# Reshaping an antibody against an Hpt domain

The surface this antibody Fv covered was mostly helical, a mix of hydrophobic, polar and charged side chains on an Hpt domain-containing protein from Eubacteriales. Every complex we will look at was modelled, and every binding outcome was a prediction drawn from those models.

Target: MKKFAVKFLSDTSFSDLKQALEEGNAENAFRAAHTLKEICLNLGFDGLYKASYELTEKLRGRVIEGSDELFSEVEKQYNKTIDALSGIE

Starting antibody: VH: QVQLVQSGAEVKKPGASVKVSCRASGYTDRKYHISWVRQAPGQGLEWMGWIIPLIDRTDYSQKLQGRVTMTTDTSTNTVYMELRTLQSDDTAVYYCARHPGIDADFIYYQGSYVWGQGTTVTVSS VL: DVVMTQSPLSLPVTLGQPASISCRSSQSLLNFFGNTQLNWFQQGPGQSPRRLIYKVSNRASGVPDRFSGSGSGTDFTLKISRVEAEDVGVYYCMQSYDTPLTFGGGTKVEIK

Predicted structure:
């Protein structure tokens, strides 16, 4: 548990996703969302998995328009996950 | 010890629809995915799409988008695949398969792929 | 889409002899955790497929040790060390890295 929590906390996929969306870089946004989704599935972060899965599918077409609400949910679930991991120790 | 039992063979005319059921017996975990895969006579396996119960998501292959609907009935542990506007090249054996999600590798999803027995759908005039 | 290319399409083998099947993916299947999402399935005549190998080289439960998988990058191999009559059927590689899930075209193994 601790090893994977540390690996997740050091992972840059969320920040890369946010930056890519701000820069309009759809390819990097898709790749970051896909990686975040992969991590969440494997670590059992179900809420963040759902949010990142939906954003990944939106970004699969490499069109950023209309992704704001999906990203907002990813950010909400990310913060929720980070808070939960802080409580494990 | 999950088993997947599918509904029986169907013979349909072009333009009709078919709805195939796939019932899981034994313990079922919402973290598994359920795919539908078909195999035309003498041909290989073609993924049609999947249901992800954990996140209430259903996605279809691009080829079949608009003609296929996959649904669940959690009270009976049953999934359904409906294929509409049937043509002769939809003649195939249709399988359901319960499996770990894609890239599900590490945590608690080292489970097996479990396949139903297959449902033959024949589309002929 | 990830394209999976199998060879040969047909593989007649003498009982007791080895068999080797190749599969190539159009891109890496390597995930964040360092595992490659390449699977092998076996389909006997008139039967449903069953998984033989996952993550390149891990045998699924109940699979005889005469089956082995190997590979790296985008090139993968399934080997049967000594073909038995029950091994007749079609073998498929399949990637489980990204959607759509894609299969190789299949390799029909038969006893000559």
């Amino acid at each position: 548990m601790k090893k994977f929590a540390v690996k997740f906390l050091s992972d840059t996929s969320f920040s890369d996703l946010k930056q890519a969306l701000e820069e309009g870089n759809a390819e990097n946004a898709f790749r970051a969302a896909h990686t975040l989704k992969e991590i969440c599935l494997n670590l059992g972060f179900d809420g963040l998995y759902k949010a990142s899965y939906e954003l990944t599918e939106k970004l699969r077409g490499r069109v950023i328009e209309g992704s704001d609400e999906l990203f907002s949910e990813v950010e909400k679930q990310y913060n929720k996950t980070i808070d939960a991991l802080s409580g494990i120790e | 010890q999950v088993q997947l039992v599918q509904s029986g063979a169907e013979v349909k005319k072009p333009g009709a629809s078919v709805k195939v059921s796939c019932r899981a017996s034994g313990y079922t975990d919402r973290k598994y995915h359920i795919s539908w895969v078909r195999q035309a006579p003498g041909q290989g396996l073609e993924w049609m799409g999947w249901i992800i119960p954990l996140i209430d998501r259903t996605d279809y292959s691009q080829k079949l988008q608009g003609r296929v609907t996959m649904t669940t009935d959690t009270s009976t542990n049953t999934v359904y695949m409906e294929l509409r506007t049937l043509q002769s090249d939809d003649t195939a054996v249709y399988y359901c398969a319960r499996h770990p999600g894609i890239d599900a590798d590490f945590i608690y999803y080292q489970g097996s792929y479990v396949w139903g027995q297959g449902t033959t759908v024949t589309v002929s005039s | 889409d990830v394209v999976m290319t199998q060879s040969p399409l047909s593989l007649p083998v003498t009982l007791g002899q080895p068999a080797s099947i190749s599969c190539r993916s159009s891109q890496s299947l390597l995930n964040f955790f360092g595992n490659t999402q390449l699977n092998w399935f076996q389909q006997g005549p008139g039967q449903s497929p069953r998984r033989l190998i996952y993550k390149v080289s891990n045998r699924a439960s109940g699979v005889p040790d005469r089956f082995s998988g190997s590979g790296s990058g985008t090139d993968f191999t399934l080997k049967i060390s000594r073909v038995e009559a029950e091994d007749v059927g079609v073998y498929y590689c399949m990637q489980s890295y990204d959607t759509p899930l894609t299969f190789g075209g299949g390799t029909k193994v038969e006893i000559k």

HC and LC mark the antibody's heavy and light chains, each numbered sequentially. Each design was built on, and compared with, the best so far, which we will call the working design.

## HC D59L and HC D103T

We began with two aspartates. HC D59 hydrogen-bonded to target Y53, while HC D103 lay against target E38 and bonded to target N42 through its backbone. With leucine and threonine in their places, the design ranked lower. The model could not place it reliably, leaving the cause open.

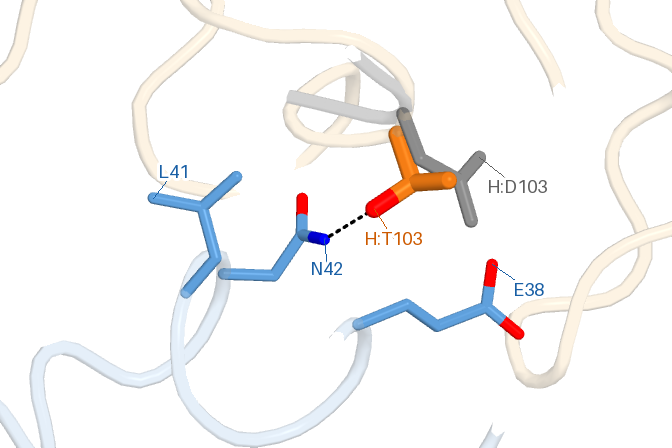
HC D103T near target E38, L41 and N42, with the old side chain gray, the new one orange and target residues blue. Dashes in these pictures mark polar contacts in a single prediction; the text counts only contacts that most of the models share.

## HC I107F and LC F32W

HC I107 only grazed target N42 and L43, and LC F32 rested on target K7, T35 and I39. Enlarging both gave a better predicted binder, which became the working design.

HC F107 reached target M1 and N42. LC W32 added contacts with target F4, F8 and D11, hydrogen-bonding to D11 and, through the backbone, K7. Tryptophan offers a broad ring and an NH donor, a plausible match for hydrophobic surface beside an acid, though neither mutation was tested alone.

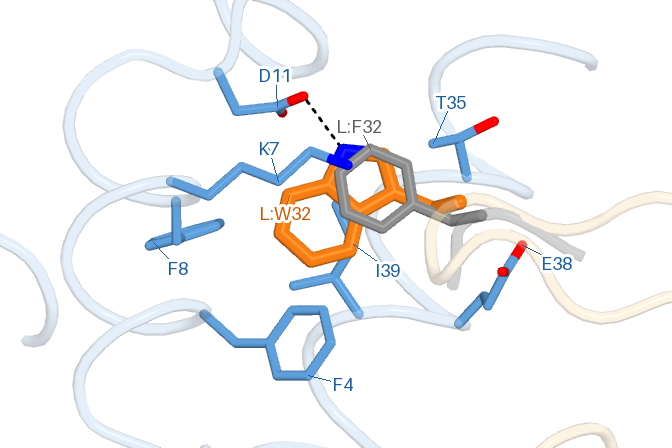
LC F32W among target F4, K7, F8, D11, T35, E38 and I39.

## HC K31L and HC D103Y

HC K31 brushed target G44 and D46, and HC D103 still met target E38 and N42. The predicted effect of replacing both was strongly negative. No trustworthy complex emerged, so we could not assign blame.

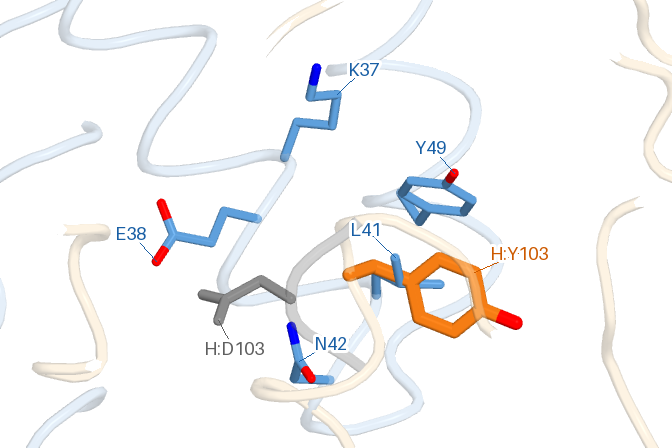
HC D103Y, overlaid on the earlier pose, near target K37, E38, L41, N42 and Y49.

## LC N31I

LC N31 sat against target E38. With isoleucine there, the design was less likely to bind, by the model. The position lost steady contact, the antibody shifted, and HC D103 left target E38 and N42. A hydrophobic branch was probably a poor neighbor for the carboxylate.

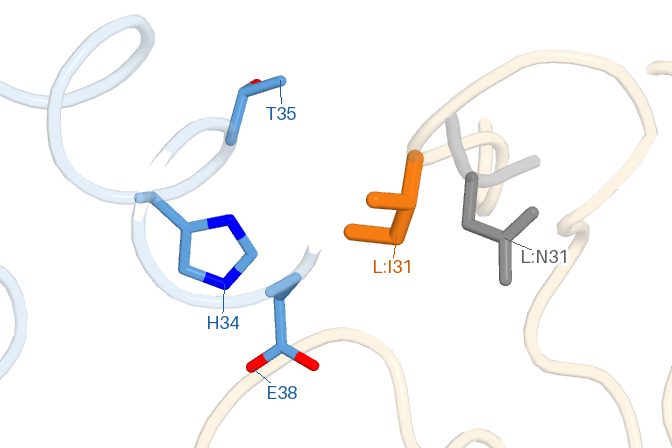
LC N31I near target H34, T35 and E38.

## HC D59Y

HC D59 bonded to target Y53 but lay near target E57, another negative charge. The tyrosine variant was far inferior by the score. Its ring met E57 instead of Y53, and HC I55 lost a backbone bond to target K50, although HC R57 gained a salt bridge to target E54. Holding Y53 apparently mattered more than relieving repulsion.

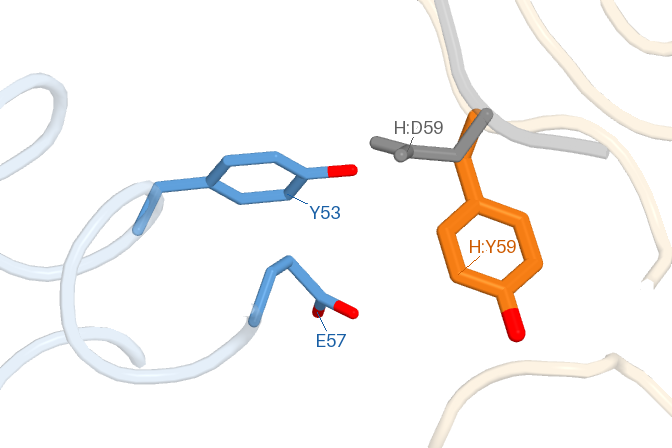
HC D59Y beside target Y53 and E57.

## HC I52V

HC I52 leaned on target Y53. Trimming it to valine ranked higher, and we carried the mutation forward. Valine touched the same ring, so the contacts did not explain the gain.

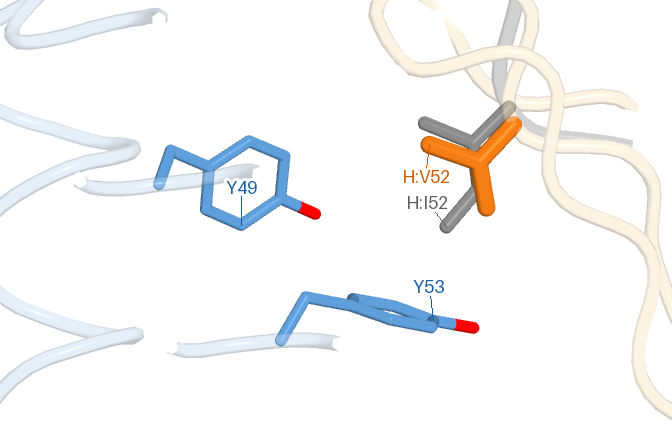
HC I52V near target Y49 and Y53.

## HC I102L and HC D103E

HC I102 skimmed target K37 and L41, next to HC D103 and its contacts with target E38 and N42. These conservative swaps ranked about level, and the working design stayed. Both new residues made only faint contact, suggesting that the aspartate's interactions were dispensable here.

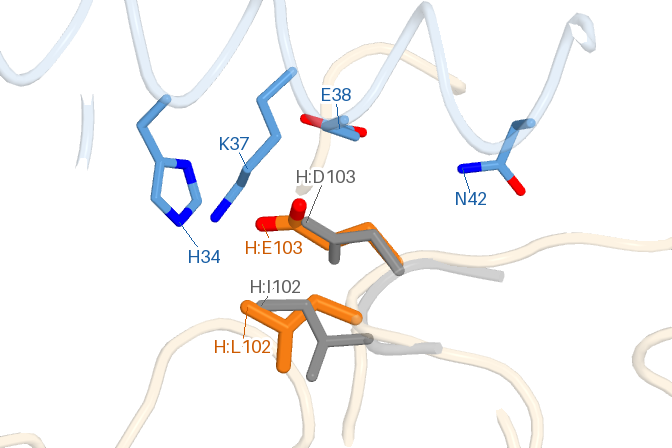
HC I102L and HC D103E near target H34, K37, E38 and N42.

## LC F33M

LC F33 nestled among target F4, I39, N42 and L43. Methionine made a much poorer predicted binder. It found no stable contact, and HC F107 and LC W32 lost their hold on target M1 and F4, respectively. A flexible chain seemingly could not support this cluster as the ring had.

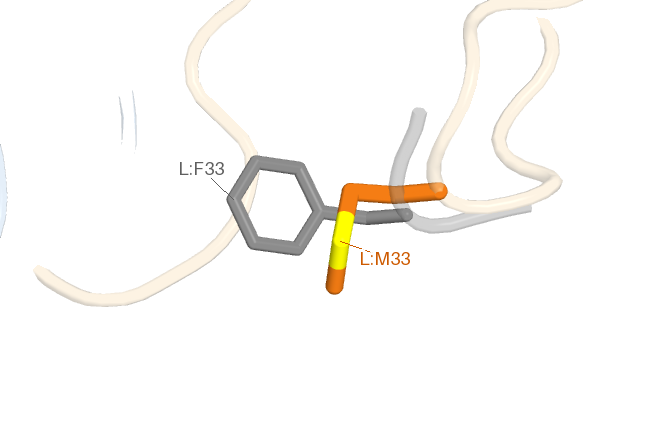
LC F33M, with the old antibody overlaid on the new pose.

## LC W32Q and LC D98T

LC W32 spanned the patch around target F8 and I39, while LC D98 bonded to target H34 and formed a salt bridge with target R60. The predicted effect of the pair was negative.

The antibody moved: LC Q32 bonded to target R31, H34 and T35, LC T98 scarcely reached R60, and several HC contacts with target Y53 vanished. New polar bonds apparently did not repay the combined losses.

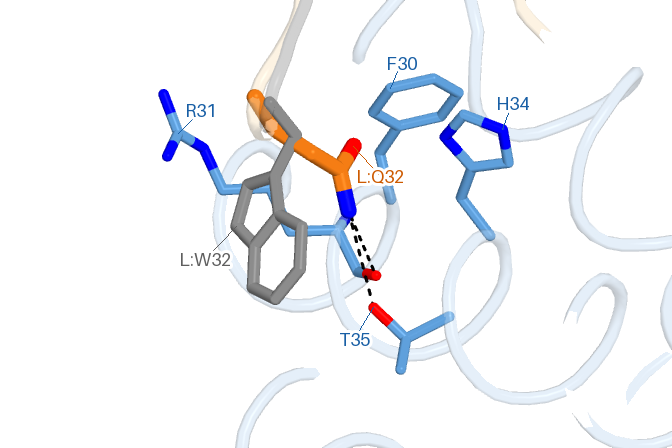
LC W32Q near target F30, R31, H34 and T35, with the old antibody overlaid on the new pose.

## HC F106G

HC F106 had started out against target F4 and N42 but by now had no steady partner. With glycine, the design was superior by the score and became the working design.

The glycine only brushed target M1, but look at the other residues: HC F107 gained target F4, HC Y108 made a backbone bond to target N42, and LC F33 reached target E38. Removing an idle ring may have let CDR-H3 settle closer.

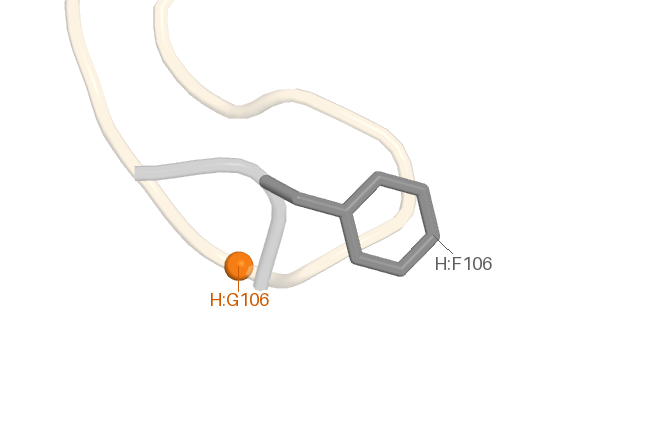
HC F106G in close-up.

## HC R57S

HC R57 lay against target Y53. Shortened to serine, it left the design far less likely to bind, by the model. Serine hardly reached the ring, and HC I55 lost its bond to target K50. Arginine's length probably helped seat CDR-H2.

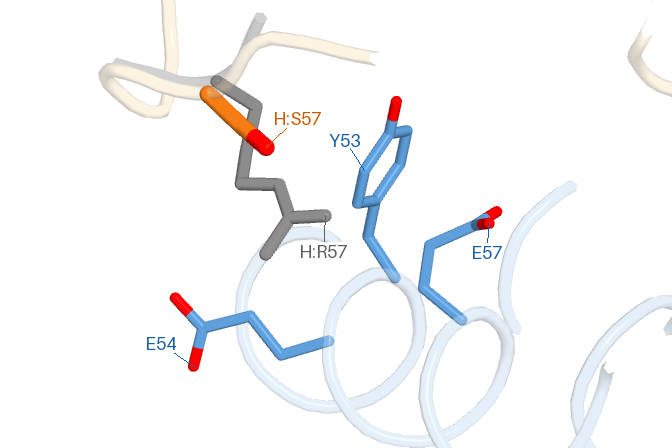
HC R57S near target Y53, E54 and E57.

## LC F33Y

LC F33 now touched target F4, E38, I39, N42 and L43. Adding a hydroxyl dropped the design far lower in rank. Tyrosine left that patch to bond with target H34, and HC contacts with target F4, N42 and Y49 were lost. Taken with methionine, this suggested a need for a ring without a polar tip.

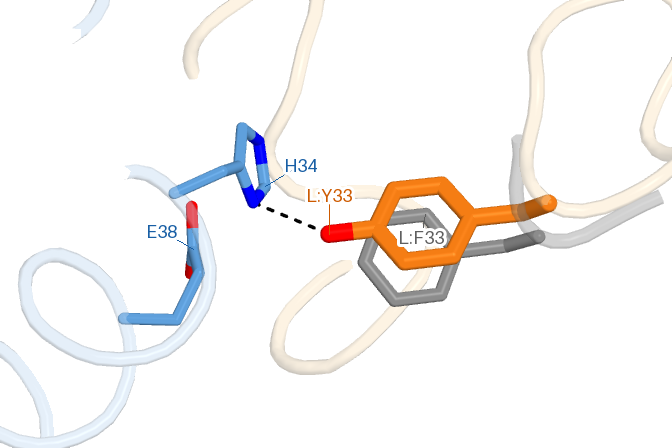
LC F33Y near target H34 and E38, with the old antibody overlaid on the new pose.

## HC Y108V

HC Y108 held target N42 through its backbone. Valine gave a poorer predicted binder. The position lost contact, while HC D103 returned to target E38 and N42. Since valine has the same backbone groups, the side chain probably influenced the loop's shape.

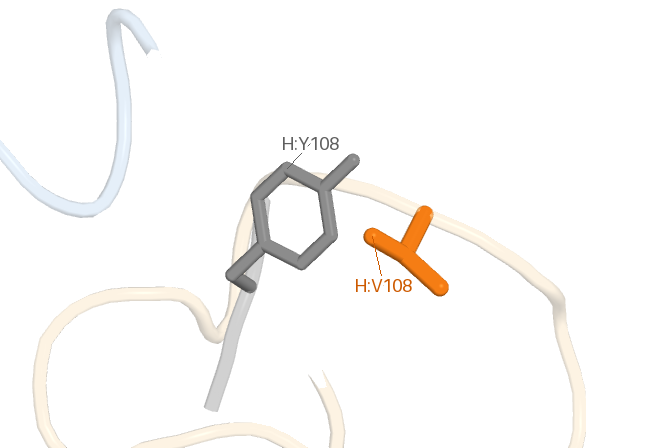
HC Y108V, with the old antibody overlaid on the new pose.

## HC F107E and LC W32F

HC F107 covered target M1 and F4, and LC W32 bonded to target K7, D11 and E38. Together, these mutations had a strongly negative predicted effect. Glutamate made no lasting contact, and phenylalanine touched only target K7, D11 and I39, without hydrogen bonds. Either the charge beside hydrophobic surface or the smaller ring could have been responsible.

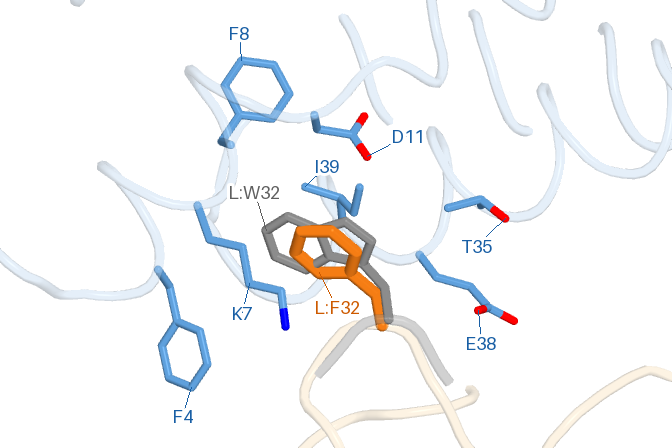
LC W32F among target F4, K7, F8, D11, T35, E38 and I39.

## HC L54S

HC L54 rested on target D46 and Y49. The serine variant was much inferior by the score. Its placement was too uncertain to interpret, though lost hydrophobic cover for Y49 was a reasonable guess.

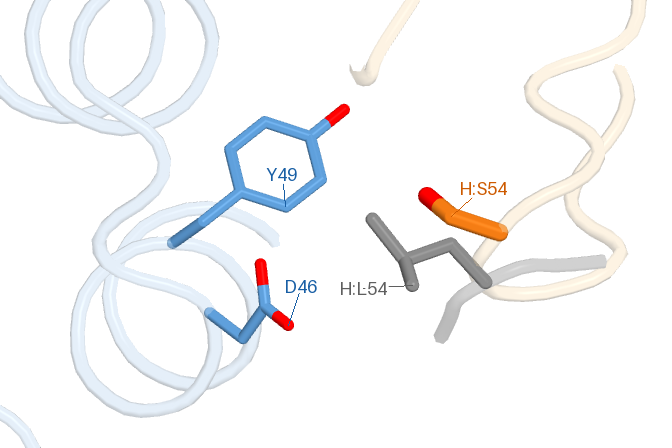
HC L54S near target D46 and Y49.

## LC N31S

LC N31 now hydrogen-bonded to target E38 as well as lying against it. With serine, the design ranked far lower. The bond survived, but the close fit did not, and HC bonds to target Y49 and N42 disappeared. Recalling isoleucine, we might infer that both polarity and shape mattered.

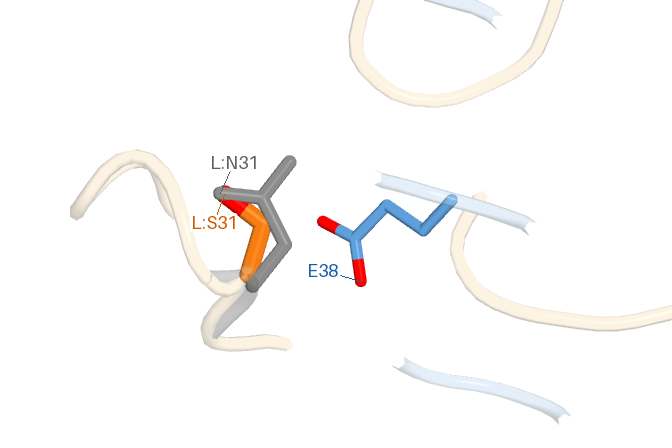
LC N31S beside target E38.

## The resulting antibody

The best design carried HC I52V, HC F106G, HC I107F and LC F32W. It was a far better predicted binder than the start, with a confidently modelled interface.

Final antibody: VH: QVQLVQSGAEVKKPGASVKVSCRASGYTDRKYHISWVRQAPGQGLEWMGWIVPLIDRTDYSQKLQGRVTMTTDTSTNTVYMELRTLQSDDTAVYYCARHPGIDADGFYYQGSYVWGQGTTVTVSS VL: DVVMTQSPLSLPVTLGQPASISCRSSQSLLNWFGNTQLNWFQQGPGQSPRRLIYKVSNRASGVPDRFSGSGSGTDFTLKISRVEAEDVGVYYCMQSYDTPLTFGGGTKVEIK

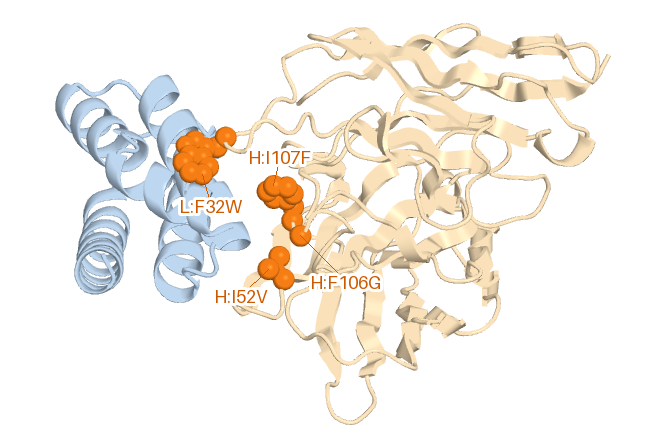
The final complex, with the target pale blue, the antibody pale orange and changed side chains as orange spheres.

## What this target wanted

Around target M1, F4, F8, I39 and L43, the predictions favored aromatic cover: phenylalanine at LC 33, and the jointly introduced LC W32 and HC F107. They preferred glycine at HC 106, tyrosine at HC 108, and asparagine at LC 31, facing target E38.

Around target Y49 and Y53, they favored hydrophobic HC V52 and L54, long HC R57 and hydrogen-bonding HC D59. HC H33, W50 and I55 also held this region, untested, while LC D98 paired with target R60.

The predictions argued against serine at HC 54, HC 57 or LC 31, methionine or tyrosine at LC 33, and trading the HC D59 bond to target Y53 for charge relief.